# A minibinder against a ferric uptake regulation protein

The target was a ferric uptake regulation protein from Fibrobacteraceae, a member of a family of metal-sensing bacterial transcription regulators. The site combined a largely polar helical surface with neighbouring loops bearing aromatic and acidic side chains. The starting design, a 94-residue minibinder, met it mainly through its second and third helices.

Target sequence: MNLSESLKSKNIRPSIQRMRILDYLHSQKNHPTVDTIYEALHPEIPTLSRTTVYNTLQTFQKCHLVSALDFGDGSIHYDADTFPHIHFKCQECNAIHDVFVVPEDIQKHLEKGTILTSSQFYAFGICAKCAKKSR

Starting binder: NKEAEAFLRFLKNAYEYLQRMARRYERQGKKEPADFAKYFMRVLAQMAFSVEFRMENPDVDEEYINEKINAYRQYLAQLARRFAEIAEEEKKKQ

Predicted starting complex, target first:
């Protein structure tokens, strides 16, 4: 059995809406919200609702296909890359960047037998461009 | 993308190895290392899906994919070290 076929065994029934949402997340670097995804896809899928986008993302999160990112700004952002890395958010321009650095393995600090299925690491600050503006 | 294809071959080989190890540990009644091997297999499969899906999307930057693969290799190294530790601890209980 090849690895692609084993992913289909996650018991997620395919639909055009679900596949397009997943495709959008994998092809974009923009860490979208529900509204971002809805606005991008609604022109091609007129029956798509914000509720459907939200429910689909909740299903994907439970199956570890996406991560929910909460930067404390009132919106949830989503990332199809569920493996450990860092997200930096500039507090002035609101840009969100992936930092492909794998944080220290926290598994050894967890109770034995724990299965770590996801982690989320945040960094906040002022990006270099915004820092130049403020001296 | 040659790096992505090589990584997918690596993931397939690692998946098959862990499948054999999970079966051996199950036959020996060693639940913890068997469970971790199965979890590790799920990680490998999910990484393969992520890489294959992006390879089928022409809009995805090749350098971006390669940065992700480098991070994936680092995480897999962490999981491999943890698996070895679990296996070593199980030997102590004989």
């Amino acid at each position: 059995m090849n690895l692609s076929e084993s992913l289909k065994s996650k018991n997620i029934r395919p639909s055009i809406q679900r596949m397009r949402i997943l495709d959008y997340l994998h092809s974009q670097k923009n860490h979208p919200t529900v509204d971002t995804i809805y606005e991008a896809l609604h022109p091609e899928i007129p029956t798509l609702s914000r509720t459907t986008v939200y429910n689909t993302l909740q299903t994907f999160q439970k199956c570890h296909l996406v991560s929910a990112l909460d930067f404390g700004d009132g919106s949830i952002h989503y990332d199809a890359d569920t493996f450990p890395h860092i997200h930096f958010k500039c507090q002035e321009c609101n840009a969100i960047h992936d930092v492909f650095v794998v944080p220290e393995d926290i598994q050894k600090h967890l109770e034995k037998g724990t299965i770590l299925t996801s982690s989320q690491f945040y960094a906040f600050g002022i990006c270099a461009k915004c820092a130049k503006k403020s001296r | 993308n040659k790096e992505a294809e090589a990584f997918l071959r690596f993931l397939k080989n690692a998946y098959e190895y862990l499948q054999r190890m999970a079966r051996r540990y199950e036959r020996q009644g060693k639940k913890e290392p068997a469970d971790f091997a199965k979890y590790f297999m799920r990680v490998l499969a999910q990484m393969a899906f992520s890489v294959e899906f992006r390879m089928e999307n022409p809009d995805v930057d090749e350098e971006y994919i390669n940065e992700k693969i480098n991070a994936y290799r680092q995480y897999l190294a962490q999981l491999a070290r943890r698996f070895a530790e679990i296996a070593e601890e199980e030997k102590k209980k004989q």

Nothing was measured experimentally; all structures and binding effects were computational predictions. Each mutant was made from, and compared with, the best design so far, called the incumbent. Target residues are marked as such below, and all others belong to the binder.

## 1. F53G

F53, in helix 2, lay against target D23 and H26. Its substitution by glycine was predicted to make the design bind better, and the mutant became the incumbent. G53 only grazed target H26 and S27, but the binder shifted, and R54 gained hydrogen bonds to the backbone of target L25 and Q28. Removing the ring may have let the helix settle where those bonds could form.

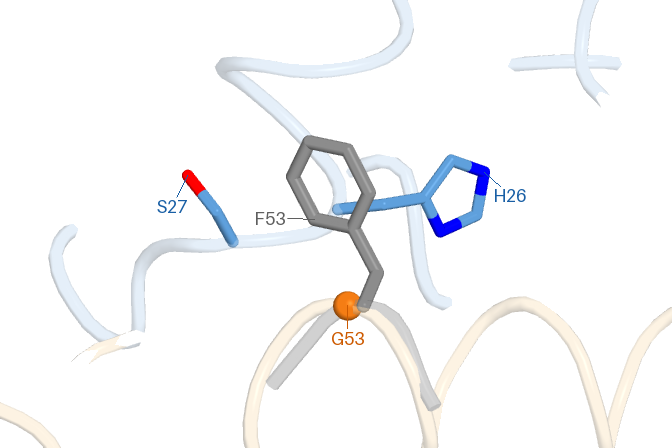
F53G near target H26 and S27, with the old binder overlaid on the new pose, the old side chain gray, the new residue orange and target residues blue. Each close-up shows one of several predicted models, with close polar atoms joined by dashes; the description keeps to bonds found in a majority of the models.

## 2. F49N, E52S and E56R

In helix 2, F49 touched target L3, L22 and H26, while E52 and E56 had no lasting partners. The three substitutions were predicted to strengthen binding and were kept. N49 stayed against target L3 and H26 and hydrogen-bonded to target S6, R56 formed a salt bridge with target D23, and S52 remained uninvolved. Either new polar pairing could have helped, but neither was tested alone.

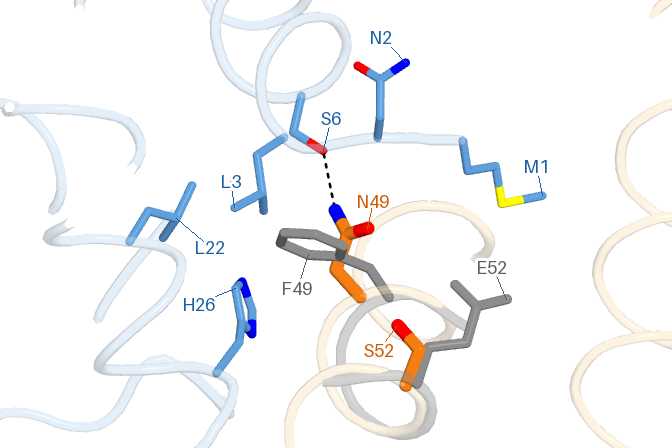
F49N and E52S, with target L3, S6, L22 and H26.

## 3. N57H

N57, in the loop after helix 2, hydrogen-bonded to the backbone of target S27. Histidine here yielded a far looser predicted binder, and the incumbent stood. H57 touched target S27 without that bond, and R54 lost its links to target L25 and D79. The ring probably could not reproduce the bonding geometry of the smaller amide.

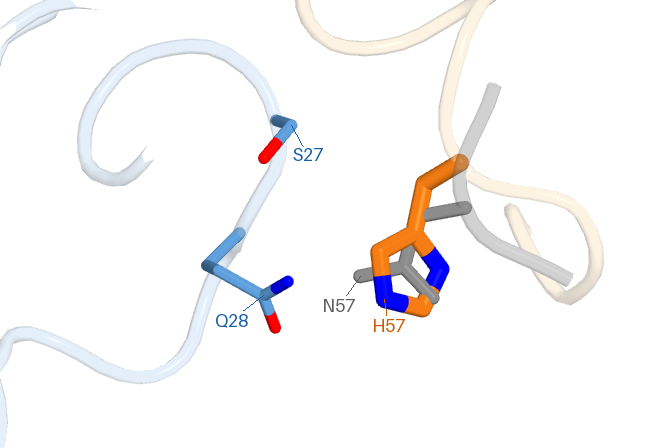
N57H beside target S27 and Q28.

## 4. Y64I

Y64, in helix 3, rested against target K29, D98 and F100 and hydrogen-bonded to the aspartate. Once isoleucine replaced it, computed affinity was much lower, so tyrosine stayed. The mutant could not be placed reliably on the target. A short, branched side chain presumably supplied neither the reach of the ring nor its hydroxyl.

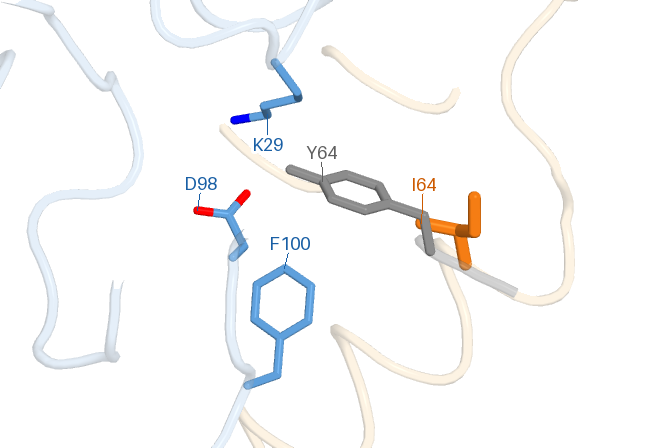
Y64I with target K29, D98 and F100.

## 5. N49R, R54F and Q78G

N49 hydrogen-bonded to target S6, R54 engaged target D79 and the backbone of target L25, H26 and Q28, and Q78 in helix 3 brushed target V102. Together the substitutions made the design bind far worse in the prediction and were discarded. No dependable bound arrangement emerged. Phenylalanine cannot make arginine's side-chain hydrogen bonds, a plausible cause, though the other changes may have shared the blame.

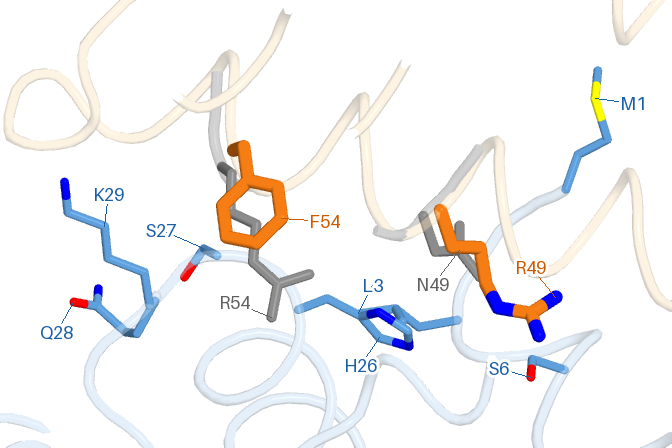
R54F and N49R, with target L3, S6, H26 and Q28.

## 6. G53A, A71Y and Y72K

G53 skimmed target H26 and S27. In helix 3, A71 touched target F100, while Y72 met target F83 and hydrogen-bonded to target D81. The combination was predicted to weaken binding and was dropped. A53 pressed against its target neighbours, Y71 spread across target F83, H85, D98, F100 and V102, and K72 paired with target D81. However, V43 and Q46 left target F83, and R54 lost its bond to target L25. Added bulk may have displaced existing contacts, but no single cause was isolated.

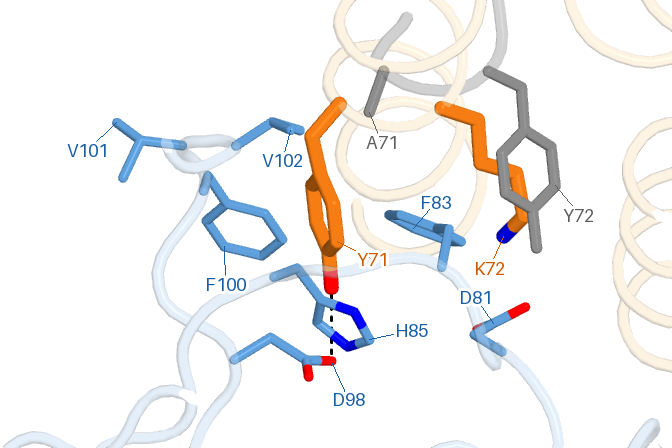
A71Y and Y72K, with target D81, F83, H85 and F100.

## 7. R54K

R54, in helix 2, bonded to the backbone of target L25, H26 and Q28 and formed a salt bridge with target D79. Lysine yielded a tighter predicted binder, which became the incumbent. K54 kept the bonds to target H26 and Q28 but paired with target D81, to which S50 also gained a hydrogen bond. The smaller charged group may have fitted this polar patch better, even though V43, Q46 and M47 lost contact with target F83.

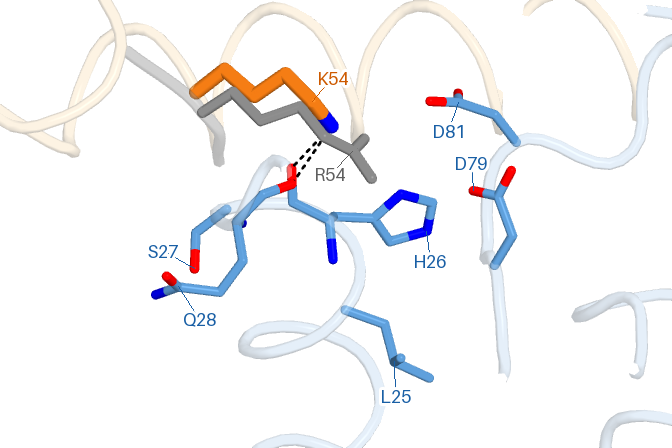
R54K with target H26, Q28, D79 and D81.

## 8. Y75L

Y75, in helix 3, covered target F83, P84 and V102. With leucine in its place, predicted affinity was lower, and tyrosine was retained. L75 still reached target F83 and V102 but missed target P84. Aromatic rings stack well against proline, so losing that contact was a likely cost.

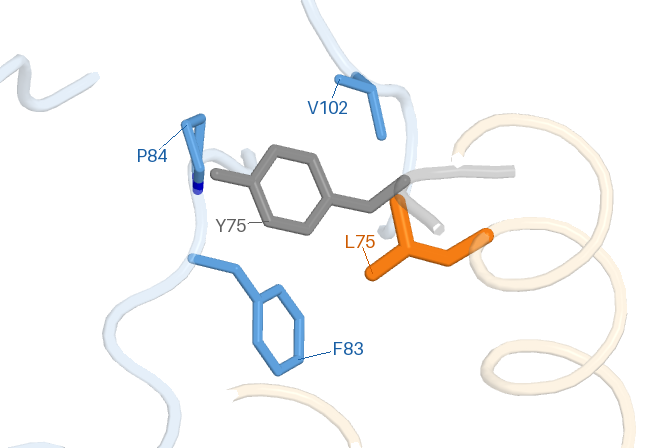
Y75L with target F83, P84 and V102.

## 9. Y64S

In the incumbent, Y64 lay against target K29 and F100 and hydrogen-bonded to target D98. Serine made modelled binding far worse and was rejected. S64 kept only a glancing contact with target K29. A hydroxyl apparently achieved little without a ring to carry it toward the aspartate and fill the intervening space.

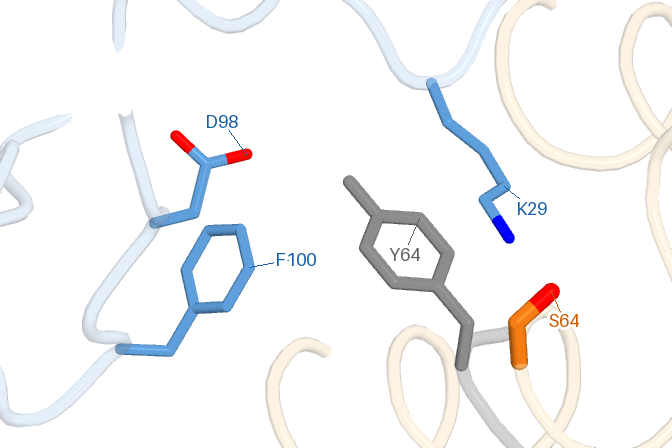
Y64S with target K29, D98 and F100.

## 10. R82V

R82, further along helix 3, made only marginal contact with target Q107. Valine was predicted to weaken binding greatly, and the incumbent was unchanged. The mutant had no trustworthy placement, and the sparse original contact did not explain so large a loss.

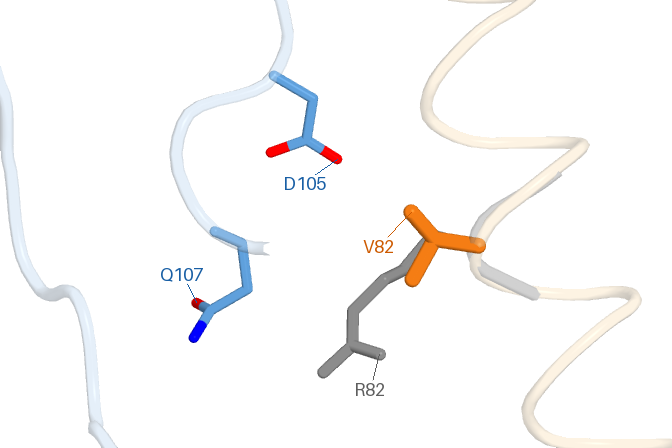
R82V overlaid on the earlier design's pose, with target D105 and Q107.

## 11. K54I, Q74W and Q78V

K54 bonded to target H26, Q28 and D81. In helix 3, Q74 touched target V102 and Q78 hydrogen-bonded to the backbone of target P103. The substitutions yielded a binder predicted to be about equivalent to the incumbent and were not adopted. I54 lay against target S27 and Q28, with a main-chain bond to target H26, while W74 met target V102 and E104 and V78 reached target Q107. New packing may have offset the lost polar bonds.

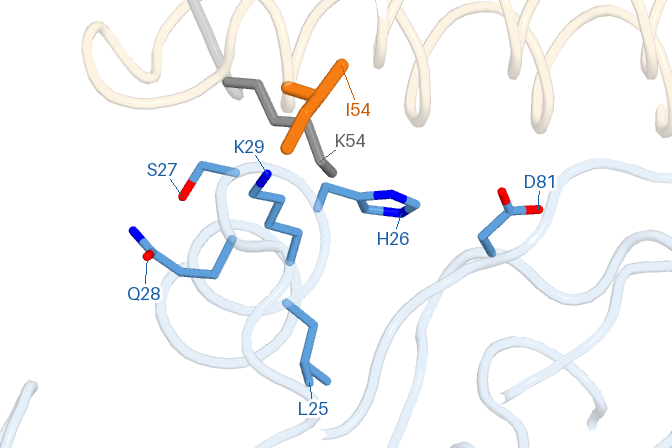
K54I with target H26, S27, Q28 and D81.

## 12. Q46R

Q46, in helix 2, hydrogen-bonded to the backbone of target L65. Once arginine was in the sequence, computed affinity fell, and the mutant was set aside. R46 instead bonded to target T82 and touched target F83, while S50 and K68 lost contacts with target D81. Accommodating the long, charged side chain may have disturbed its surroundings.

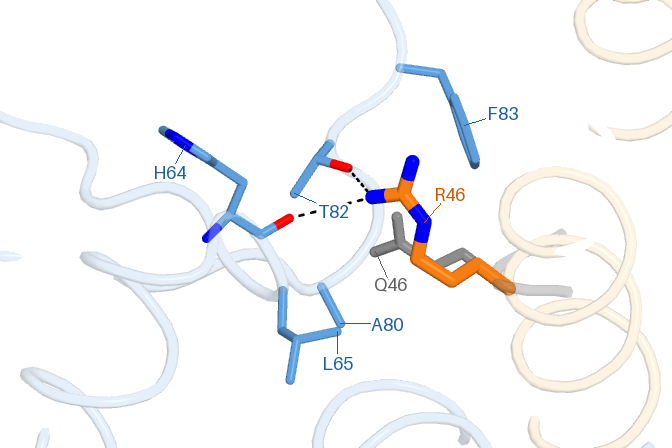
Q46R with target L65, T82 and F83.

## 13. Q46N

The same glutamine, bonded to target L65, was next shortened to asparagine. This was predicted to make the design bind better and was carried forward. N46 hydrogen-bonded to target T82 and the backbone of target A80. Because arginine had also reached that threonine, the compact amide and its new backbone partner were the likelier sources of the gain.

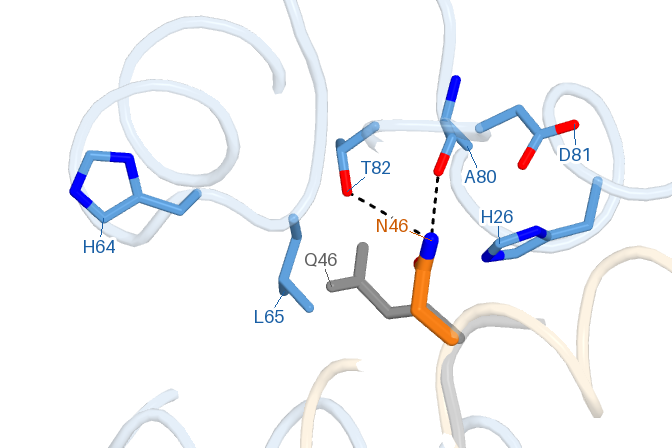
Q46N with target L65, A80 and T82.

## 14. R56Y, N57D and Y64M

R56 paired with target D23, N57 bonded to the backbone of target S27, and Y64 engaged target K29, D98 and F100. The triple substitution was predicted to weaken binding severely and was discarded. No reliable complex was obtained. The changes removed a positive charge, an amide donor and the phenol at position 64, any of which could have mattered, although the last agreed with earlier losses there.

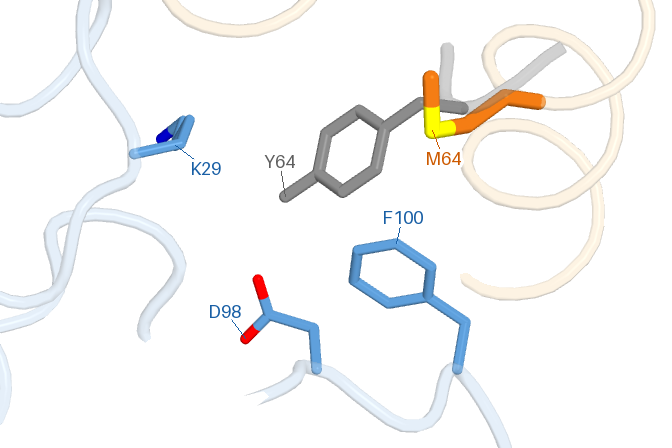
Y64M with target K29, D98 and F100.

## 15. Y64K

Y64 still spanned target K29 and F100 and bonded to target D98. Lysine yielded a far looser binder in the prediction, so tyrosine remained. K64 scarcely reached target K29 and F100 and formed no salt bridge with the aspartate. A flexible, positive side chain seemed a poor replacement for the ring, particularly beside a target lysine.

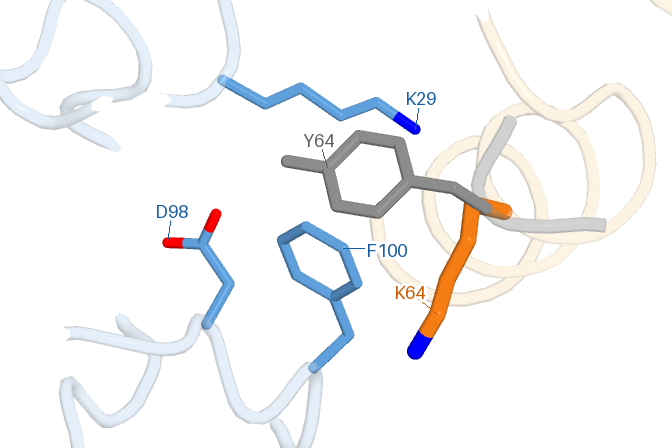
Y64K with target K29, D98 and F100.

## 16. S50L

S50, in helix 2, lightly touched target H26 and D81. With leucine there, expected affinity was lower, and serine was kept. L50 contacted target H26, A80, D81 and F83, but N46 lost its bond to target A80 and Y15, in helix 1, left target M1. The larger, nonpolar group probably crowded a polar region.

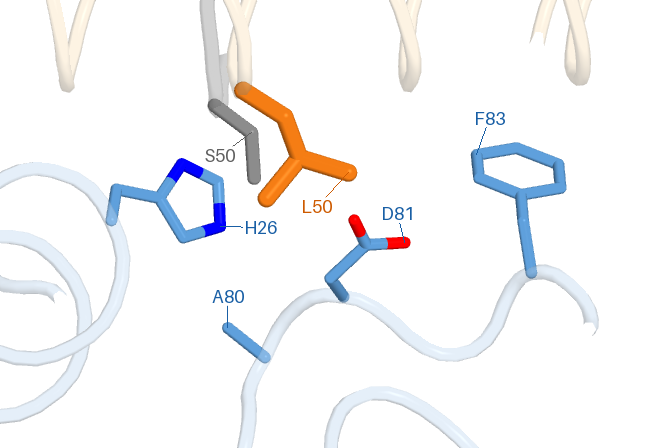
S50L with target H26, A80, D81 and F83.

## 17. R42D and Q74V

R42, in helix 2, sat against the similarly charged target K10, and Q74 touched target V102. The pair of substitutions was predicted to make the design bind better and was retained. D42 formed a salt bridge with target K10, while V74 stayed against target V102. Turning repulsion into attraction was a plausible explanation, but a better nonpolar match at position 74 could also have contributed.

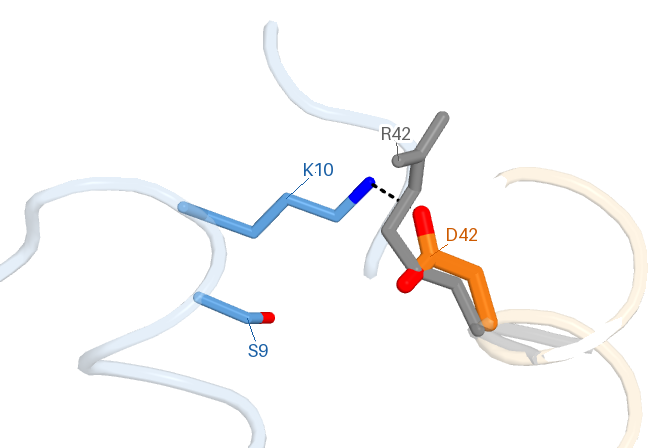
R42D with target S9 and K10.

## The resulting design

Mutant 17 was the best overall and was predicted to bind far better than the starting design, with a confidently modelled interface. It carried R42D, Q46N, F49N, E52S, F53G, R54K, E56R and Q74V.

Final binder: NKEAEAFLRFLKNAYEYLQRMARRYERQGKKEPADFAKYFMDVLANMANSVSGKMRNPDVDEEYINEKINAYRVYLAQLARRFAEIAEEEKKKQ

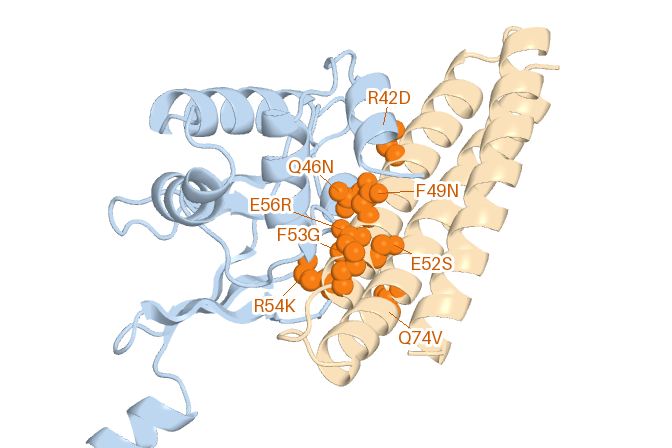
The final complex, with the target pale blue, the binder pale orange and side chains that differ from the start as orange spheres.

## What the target wanted from a binder

On helix 3, the predictions favored aromatic side chains against the target's loops. The clearest case was Y64, which combined contact with target K29 and F100 with a hydrogen bond to target D98. Y75 was preferred to leucine over target F83, P84 and V102. K68 and Y72 engaged target D81, though neither was tested alone. R82, which ended in a salt bridge with target D105, was strongly preferred to valine.

Along helix 2 and the following loop, the predictions favored small or polar residues: N46 near target A80, serine at 50, glycine at 53, and K54 and N57 as donors to the backbone of target H26 to Q28. D42 opposite target K10, N49 beside target S6 and R56 opposite target D23 were supported only in combination with other changes. Position 54 also tolerated isoleucine when helix 3 changed with it.

The predictions disfavored replacing Y64, exchanging N57 for histidine, and adding bulk at 46 or 50, where larger side chains found new contacts at the expense of existing hydrogen bonds.